Substitutions in a nanobody modelled against a bacterial DUF6575 protein

The starting design was a 117-residue nanobody (VHH) modelled on a bacterial DUF6575 domain-containing protein, possibly a single domain of it. All structures, and all gains, losses and neutral results, were computed rather than measured. Numbering is sequential along each chain, not by antibody convention.

Target: MQEIVGYPLDNFSLNLRDIVDLIYFEGPLLTLFENEYGDSYLYYWCDVDEQCNRWLVFRVTRKTLRFYVTQKLSLRELIVNPVDGFLYSIELDDELQCQRCCLIQPPNLPPKYIPAVDSYYDFSKLDPEETEAKGLLLEKIWDEKHELSDLLTKLFDKPPLEMIDEPSLA

Starting design: EVQLVESGGGLVQPGGSLRLSCVGSGRSLSNYLLGWYRQAPGQEPEFLARITPSDSTKYADSVKGRFTISRDLAKSTVYLQMDYLKPEDTAVYYCNAFDMGSGDDAWGQGTQVTVSS

In silico complex, binder last:
């Protein structure tokens, strides 16, 4: 794996539970988590070796998550400008035990871990049969004000999700 | 949007070698999770190998030690070097590019590999 230069931590202490996989390819690649206080975090899978998977973990607000889901912000923008000014880099083994954890500031991220400038999320690619997942995501990004109607218009004016997450010969 | 074209398949004797190529166009491959899969008639698709933007690799147990994935970004190409080929390696081989940032993917059309005496 690429070497990461950051401030080492003894363990990963965020007590998080998974909410929804936003990007999935033979396993979760970008997953929304929440702590016991309702703060949201994204887990972004960025690398793997023989023993561990490396995840970049960073906090998102309701507003920044909504901007990501509605394509006002790219994943690149979330990672290079995280709300707390840093990310966690964690390496998890097959038993999900953290083998290495550090804090890293975006200028110190290896360029190979930074998403493309056009890394916009496509909500229509969530599995159409995952109605619960879509509802959970909507709940996390919804502002109780007038934004619900704007959000629904933006998300549902797109074509229905096509089934493109399985390999096909066509 | 990236488009992928595989080449390099063909007929080879058991114990032989082939090198498959997959050329991408439309976008740089630098931010893609790149992989090779195969499907034999009447069977489910099988993952073979994956290479990350950082050049980390993962292989299916069935091909470890025999197959090697690599990429050349200057040529916009991902390779599968296949050594010590067996009749059970006979299949259509596909490359895949998955954009880790957007969740978009692309598949090639496939190239036939036949291992037979």
């Amino acid at each position: 794996m690429q070497e990461i230069v950051g401030y080492p931590l003894d363990n990963f202490s965020l007590n998080l539970r998974d909410i929804v996989d936003l990007i999935y390819f033979e396993g979760p690649l970008l997953t929304l988590f929440e702590n016991e206080y309702g703060d949201s975090y994204l887990y972004y899978w960025c690398d793997v070796d023989e023993q561990c998977n490396r995840w970049l973990v960073f906090r998102v607000t309701r507003k920044t998550l909504r901007f990501y889901v509605t394509q006002k912000l790219s994943l690149r923008e979330l990672i290079v400008n995280p709300v707390d000014g840093f990310l966690y880099s964690i390496e998890l083994d097959d038993e999900l035990q953290c083998q290495r954890c550090c804090l890293i500031q975006p200028p110190n991220l290896p360029p190979k871990y930074i998403p493309a400038v056009d890394s916009y999320y496509d909500f229509s690619k969530l599995d159409p049969e995952e109605t619960e997942a879509k509802g959970l995501l909507l709940e996390k990004i919804w502002d109780e004000k007038h934004e619900l109607s704007d959000l629904l218009t933006k998300l549902f004016d797109k074509p229905p999700l096509e089934m493109i997450d399985e390999p096909s010969l066509a | 949007e990236v488009q992928l074209v595989e080449s390099g398949g063909g007929l080879v004797q058991p114990g032989g070698s082939l090198r498959l190529s997959c050329v991408g166009s439309g976008r740089s491959l630098s931010n893609y999770l790149l992989g090779w899969y195969r499907q034999a008639p009447g069977q489910e698709p099988e993952f073979l190998a994956r290479i990350t933007p950082s050049d980390s690799t993962k292989y299916a147990d069935s091909v470890k030690g025999r197959f090697t994935i690599s990429r050349d970004l200057a040529k916009s190409t991902v390779y599968l070097q296949m050594d010590y080929l067996k009749p059970e390696d006979t299949a259509v081989y596909y490359c895949n590019a998955f954009d880790m940032g957007s969740g978009d993917d692309a598949w090639g059309q496939g190239t036939q590999v036949t291992v037979s005496s």

The nanobody's Leu33, Asn96, Phe98 and Met100 covered a largely hydrophobic target surface that included Phe25, Leu29, Tyr44 and Trp45. Its CDR2 residues Thr52, Ser54 and Ser56 hydrogen-bonded to target Asp47, and its framework Tyr37 to target Glu26. Salt bridges joined nanobody Arg27, Arg50 and Asp55 to target Asp118, Glu26 and Lys112, respectively. Each candidate was made from, and compared with, the best design so far, called the baseline.

1. S54K replaced the CDR2 serine that hydrogen-bonded to target Asp47 and lay against Lys112. The predicted effect was strongly negative. No reliable binding arrangement emerged, perhaps because lysine lost the short hydrogen bond and brought a long, positive side chain beside Lys112.

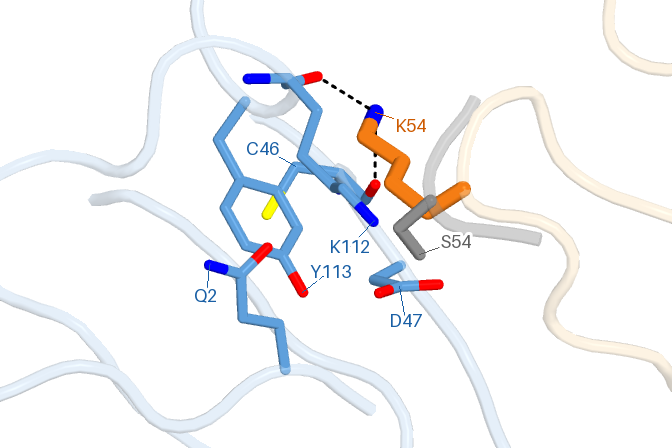
S54K near target Asp47 and Lys112, with the old side chain gray, the new one orange and target residues blue. Dashes in these pictures mark polar contacts in a single prediction; the description keeps to bonds found in a majority of the models.

2. D104W removed a CDR3 aspartate lying near the like charge of target Asp122. The predicted effect was neutral, and the baseline stayed. Tryptophan rested against target Asp122 and Lys125, but covering these charged residues apparently offered little.

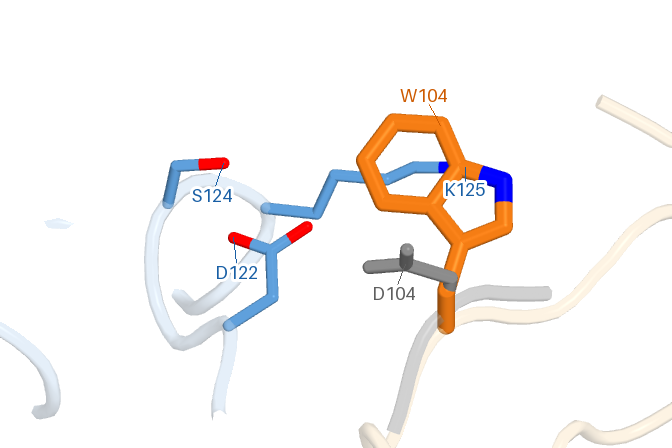
D104W with target Asp122, Ser124 and Lys125.

3. N96E altered the CDR3 asparagine in contact with target Phe25. The candidate was a much poorer predicted binder. It could not be placed confidently, plausibly because a charge was costly to bury against an aromatic ring.

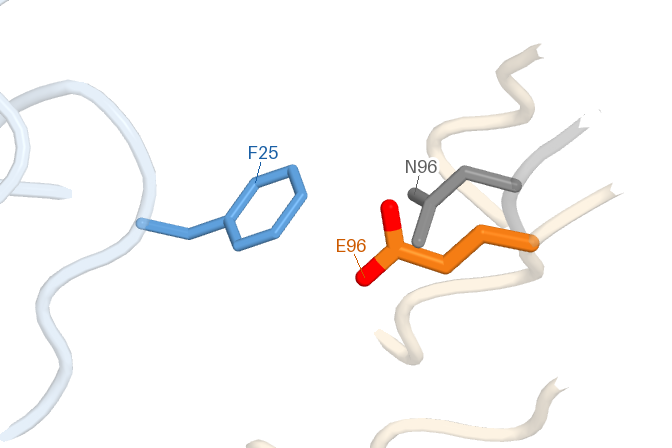
N96E beside target Phe25.

4. In CDR2, D55Y replaced the salt-bridge partner of target Lys112. A large negative effect was predicted. The model found no dependable pose, suggesting that a bulky, neutral ring could not stand in for the short acidic side chain.

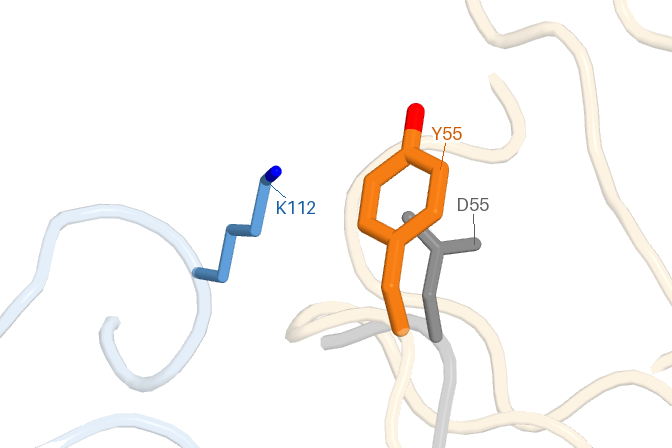
D55Y beside target Lys112.

5. S54D put an acid in place of the serine touching target Asp47 and Lys112. This was a far poorer predicted binder. Its placement was uncertain, and repulsion from Asp47 may have outweighed attraction to Lys112. Neither charge had suited the position.

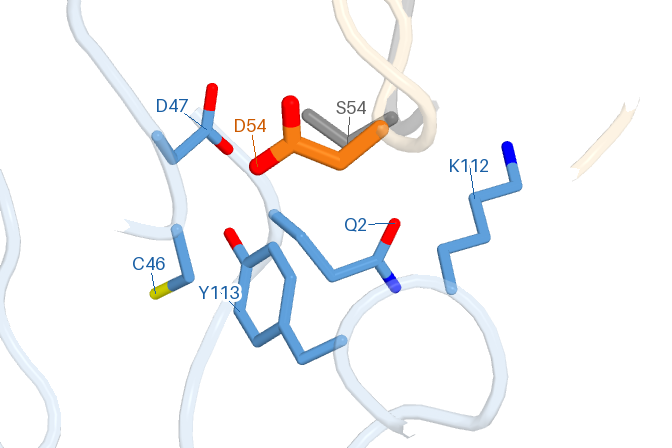
S54D laid onto the earlier design's pose, near target Asp47 and Lys112.

6. N96F exchanged the asparagine against target Phe25 for an aromatic residue. The predicted effect was sharply negative. No convincing complex formed. Since both glutamate and phenylalanine are larger than asparagine, limited space could explain both results.

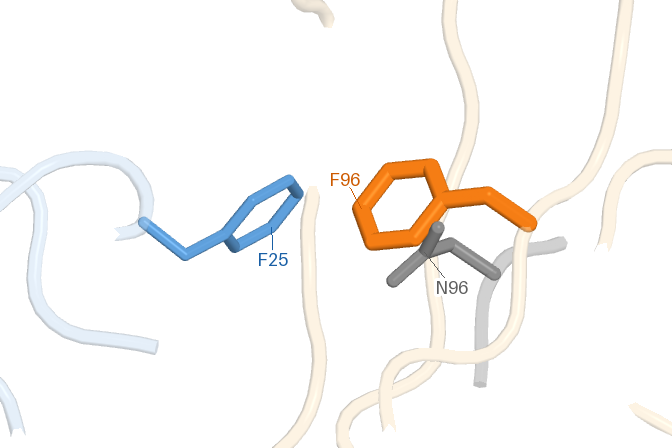
N96F beside target Phe25.

7. G101L added a side chain to a CDR3 glycine that grazed target Ile23, Tyr44, Tyr68, Leu75, Pro115 and Ser119. The result was a poorer predicted binder. The pose was unresolved; leucine may have crowded the site or restricted the loop's backbone.

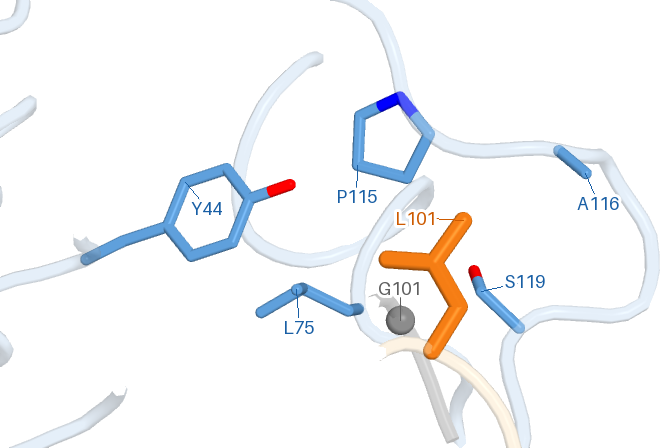
G101L among target Tyr44, Leu75, Pro115, Ala116 and Ser119.

8. S102A removed the hydroxyl from a CDR3 serine in faint contact with target Ile23, Ser119, Tyr120 and Asp122. Predicted binding was essentially unchanged, so serine was kept. Alanine still brushed all but Asp122, suggesting that the hydroxyl contributed little.

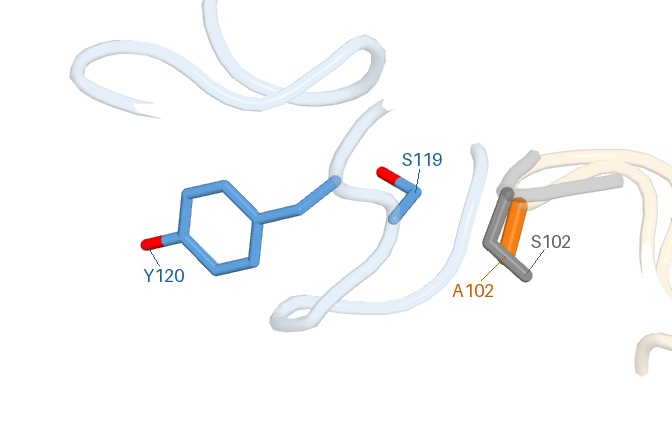
S102A with target Ser119 and Tyr120.

9. L33M changed the CDR1 leucine resting on target Phe25 and Trp45. The predicted effect was positive, and the candidate became the baseline. Methionine retained only the Trp45 contact. Nanobody Asp105 replaced Asn96 against Phe25, the backbone of nanobody Tyr59 hydrogen-bonded to target Glu50, and nanobody Ser56 lost its bond to Asp47. The flexible, unbranched side chain may have let the surfaces settle together better.

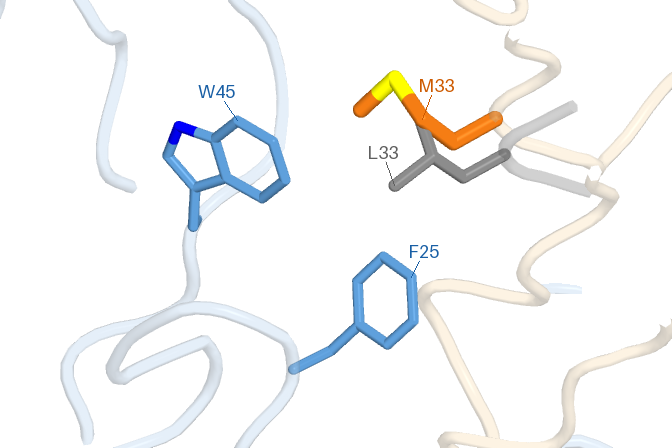
L33M with target Phe25 and Trp45.

10. S54V replaced the serine still hydrogen-bonded to target Asp47 with a small hydrophobic residue. The predicted effect was negative. The pose shifted, valine lay against Asp47 and Lys112, and nanobody Thr52 also lost its bond to Asp47. New packing on target Phe25, Glu26 and Trp45 did not compensate. All the replacements at position 54 pointed to a need for a small hydrogen-bond donor.

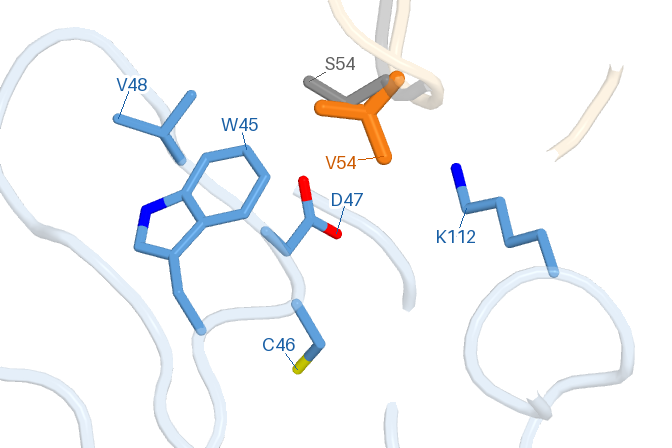
S54V with the old binder laid onto the new pose, near target Trp45, Asp47 and Lys112.

11. M100Q substituted an amide for the CDR3 methionine lying on target Tyr44, Trp45 and Cys46. The candidate was a better predicted binder and was carried forward. Glutamine kept only the Tyr44 contact, which did not explain the gain, although an amide may suit nearby backbone groups.

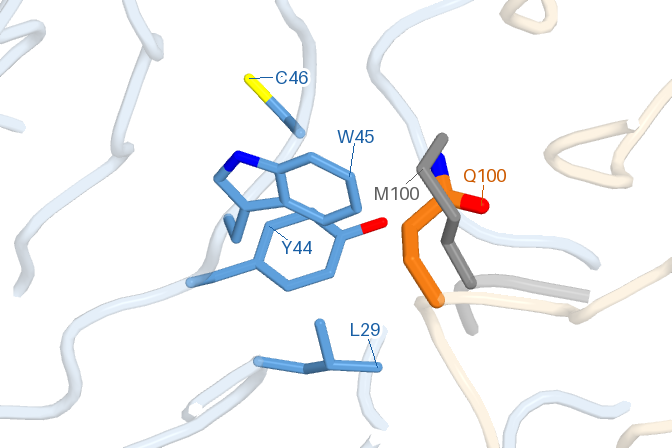
M100Q with target Leu29, Tyr44, Trp45 and Cys46.

12. F98E replaced the CDR3 ring seated on target Phe25 and Leu29. The predicted effect was large and negative. No trustworthy pose remained, probably because hydrophobic packing had been traded for a buried charge.

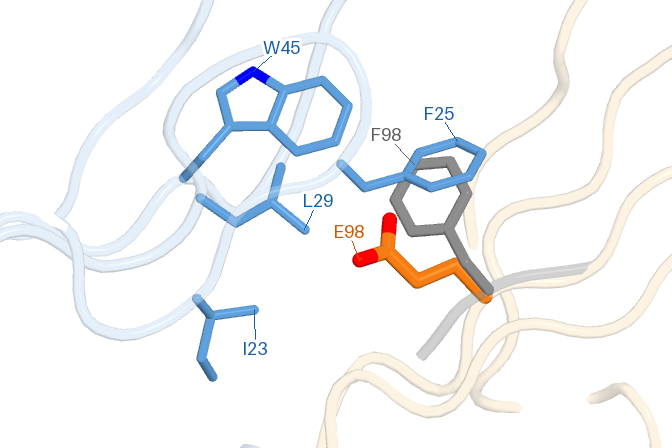
F98E laid onto the earlier design's pose, with target Ile23, Phe25, Leu29 and Trp45.

13. D55R reversed the charge of a CDR2 residue that now only skimmed target Lys112. This gave a much poorer predicted binder. Arginine found no lasting partner. Nanobody Met33 and Phe98 gained packing, but Thr52, Ser56 and Lys58 lost contacts with target Asp47, Met1 and Asp49, respectively. As with tyrosine, losing the small acid may have unsettled CDR2.

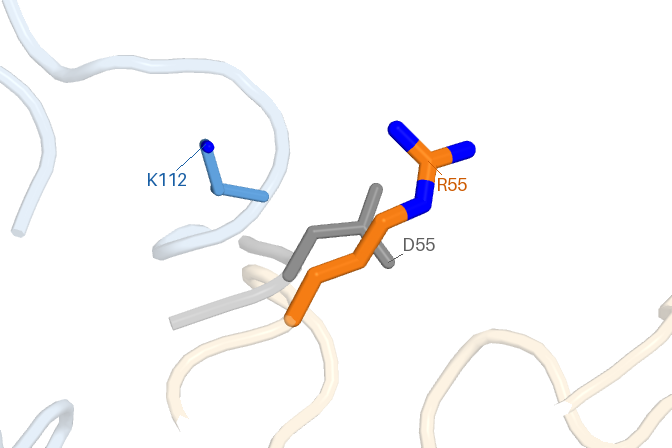
D55R beside target Lys112.

14. T52I removed the hydroxyl of a CDR2 threonine that touched and hydrogen-bonded to target Asp47. A positive effect was predicted, making this the new baseline. The pose shifted and isoleucine settled on target Trp45. Nanobody Ser56 regained its bond to Asp47, while Met33 and Asn31 packed against target Phe25 and Ala116. Better hydrophobic coverage probably outweighed the losses, which included a salt bridge between nanobody Lys58 and target Asp94.

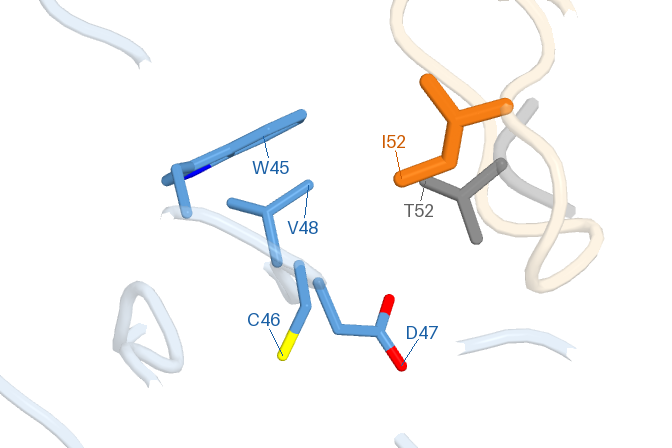
T52I with target Trp45, Cys46, Asp47 and Val48.

15. R50N shortened and neutralized the CDR2 residue salt-bridged to target Glu26. It produced a poorer predicted binder. Asparagine made no persistent contact, and although nanobody Ile52 now touched target Asp47, this apparently could not replace the charge pair.

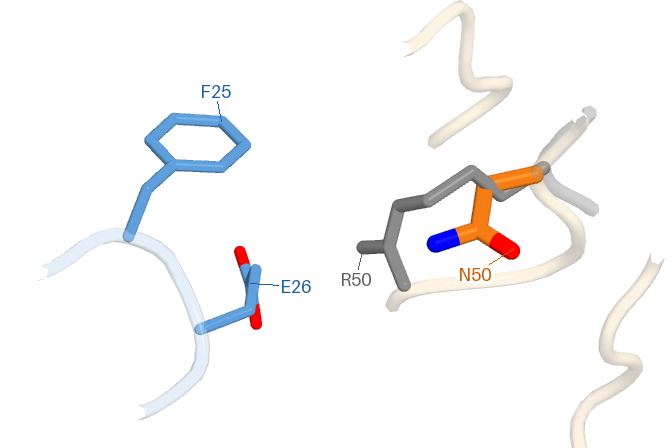
R50N with target Phe25 and Glu26.

16. G101T replaced the CDR3 glycine, then lightly touching target Leu75, Ser119, Tyr120 and Tyr121. The predicted effect was heavily negative. Threonine pressed against target Leu75, Pro115 and Ser119, but nanobody Asn31 lost contact with target Ala116, and Gln100 with Leu29. As with leucine, a side chain here seemed to disturb the fit.

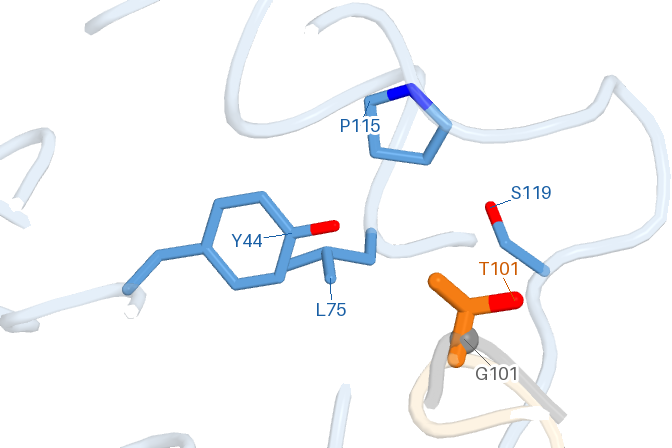
G101T among target Tyr44, Leu75, Pro115 and Ser119.

17. D105L made hydrophobic a CDR3 residue that only brushed target Phe25. No appreciable effect was predicted, and the baseline stood. Leucine packed against Phe25 while nanobody Gln100 lost contact with target Leu29, changes that may have cancelled out.

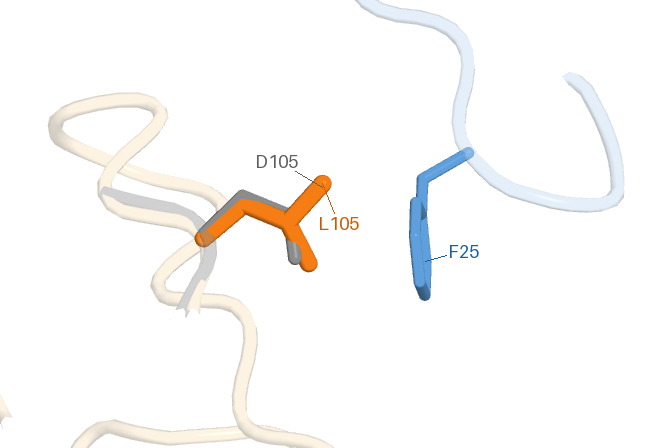
D105L beside target Phe25.

The best design overall was candidate 14, carrying L33M, M100Q and T52I. It was a far better predicted binder than the starting design, with a confidently modelled interface.

Final design: EVQLVESGGGLVQPGGSLRLSCVGSGRSLSNYMLGWYRQAPGQEPEFLARIIPSDSTKYADSVKGRFTISRDLAKSTVYLQMDYLKPEDTAVYYCNAFDQGSGDDAWGQGTQVTVSS

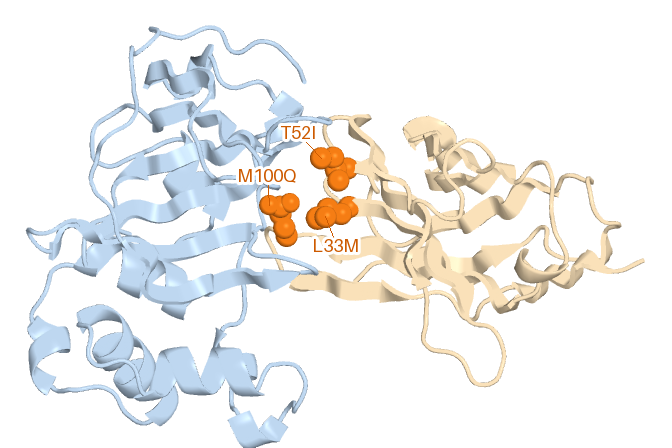
The final complex, with the target pale blue, the nanobody pale orange and side chains that differ from the start as orange spheres.

The predictions favored hydrophobic coverage of target Phe25, Leu29 and Trp45, supplied by the nanobody's flexible Met33, branched Ile52 and aromatic Phe98. Beside these they preferred glutamine at position 100, which in the final model touched target Leu29 and Tyr44 and hydrogen-bonded to the backbone of Trp45.

The target's charged residues called for specific polar partners. Asp47 took hydrogen bonds from nanobody Ser54 and Ser56, and Glu26 paired with nanobody Arg50 and Tyr37. Target Asp118 retained its salt bridge with nanobody Arg27, though neither Arg27, Tyr37 nor Ser56 was varied. Nanobody Asp55 was also preferred near target Lys112, even when their contact was faint.

The substitutions tried at nanobody positions 102, 104 and 105 made little predicted difference. The predictions disfavored replacing the hydroxyl at 54, the acid at 55 or the positive charge at 50, enlarging Asn96 or Gly101, and placing a negative charge at 96 or 98 against the target's hydrophobic surface.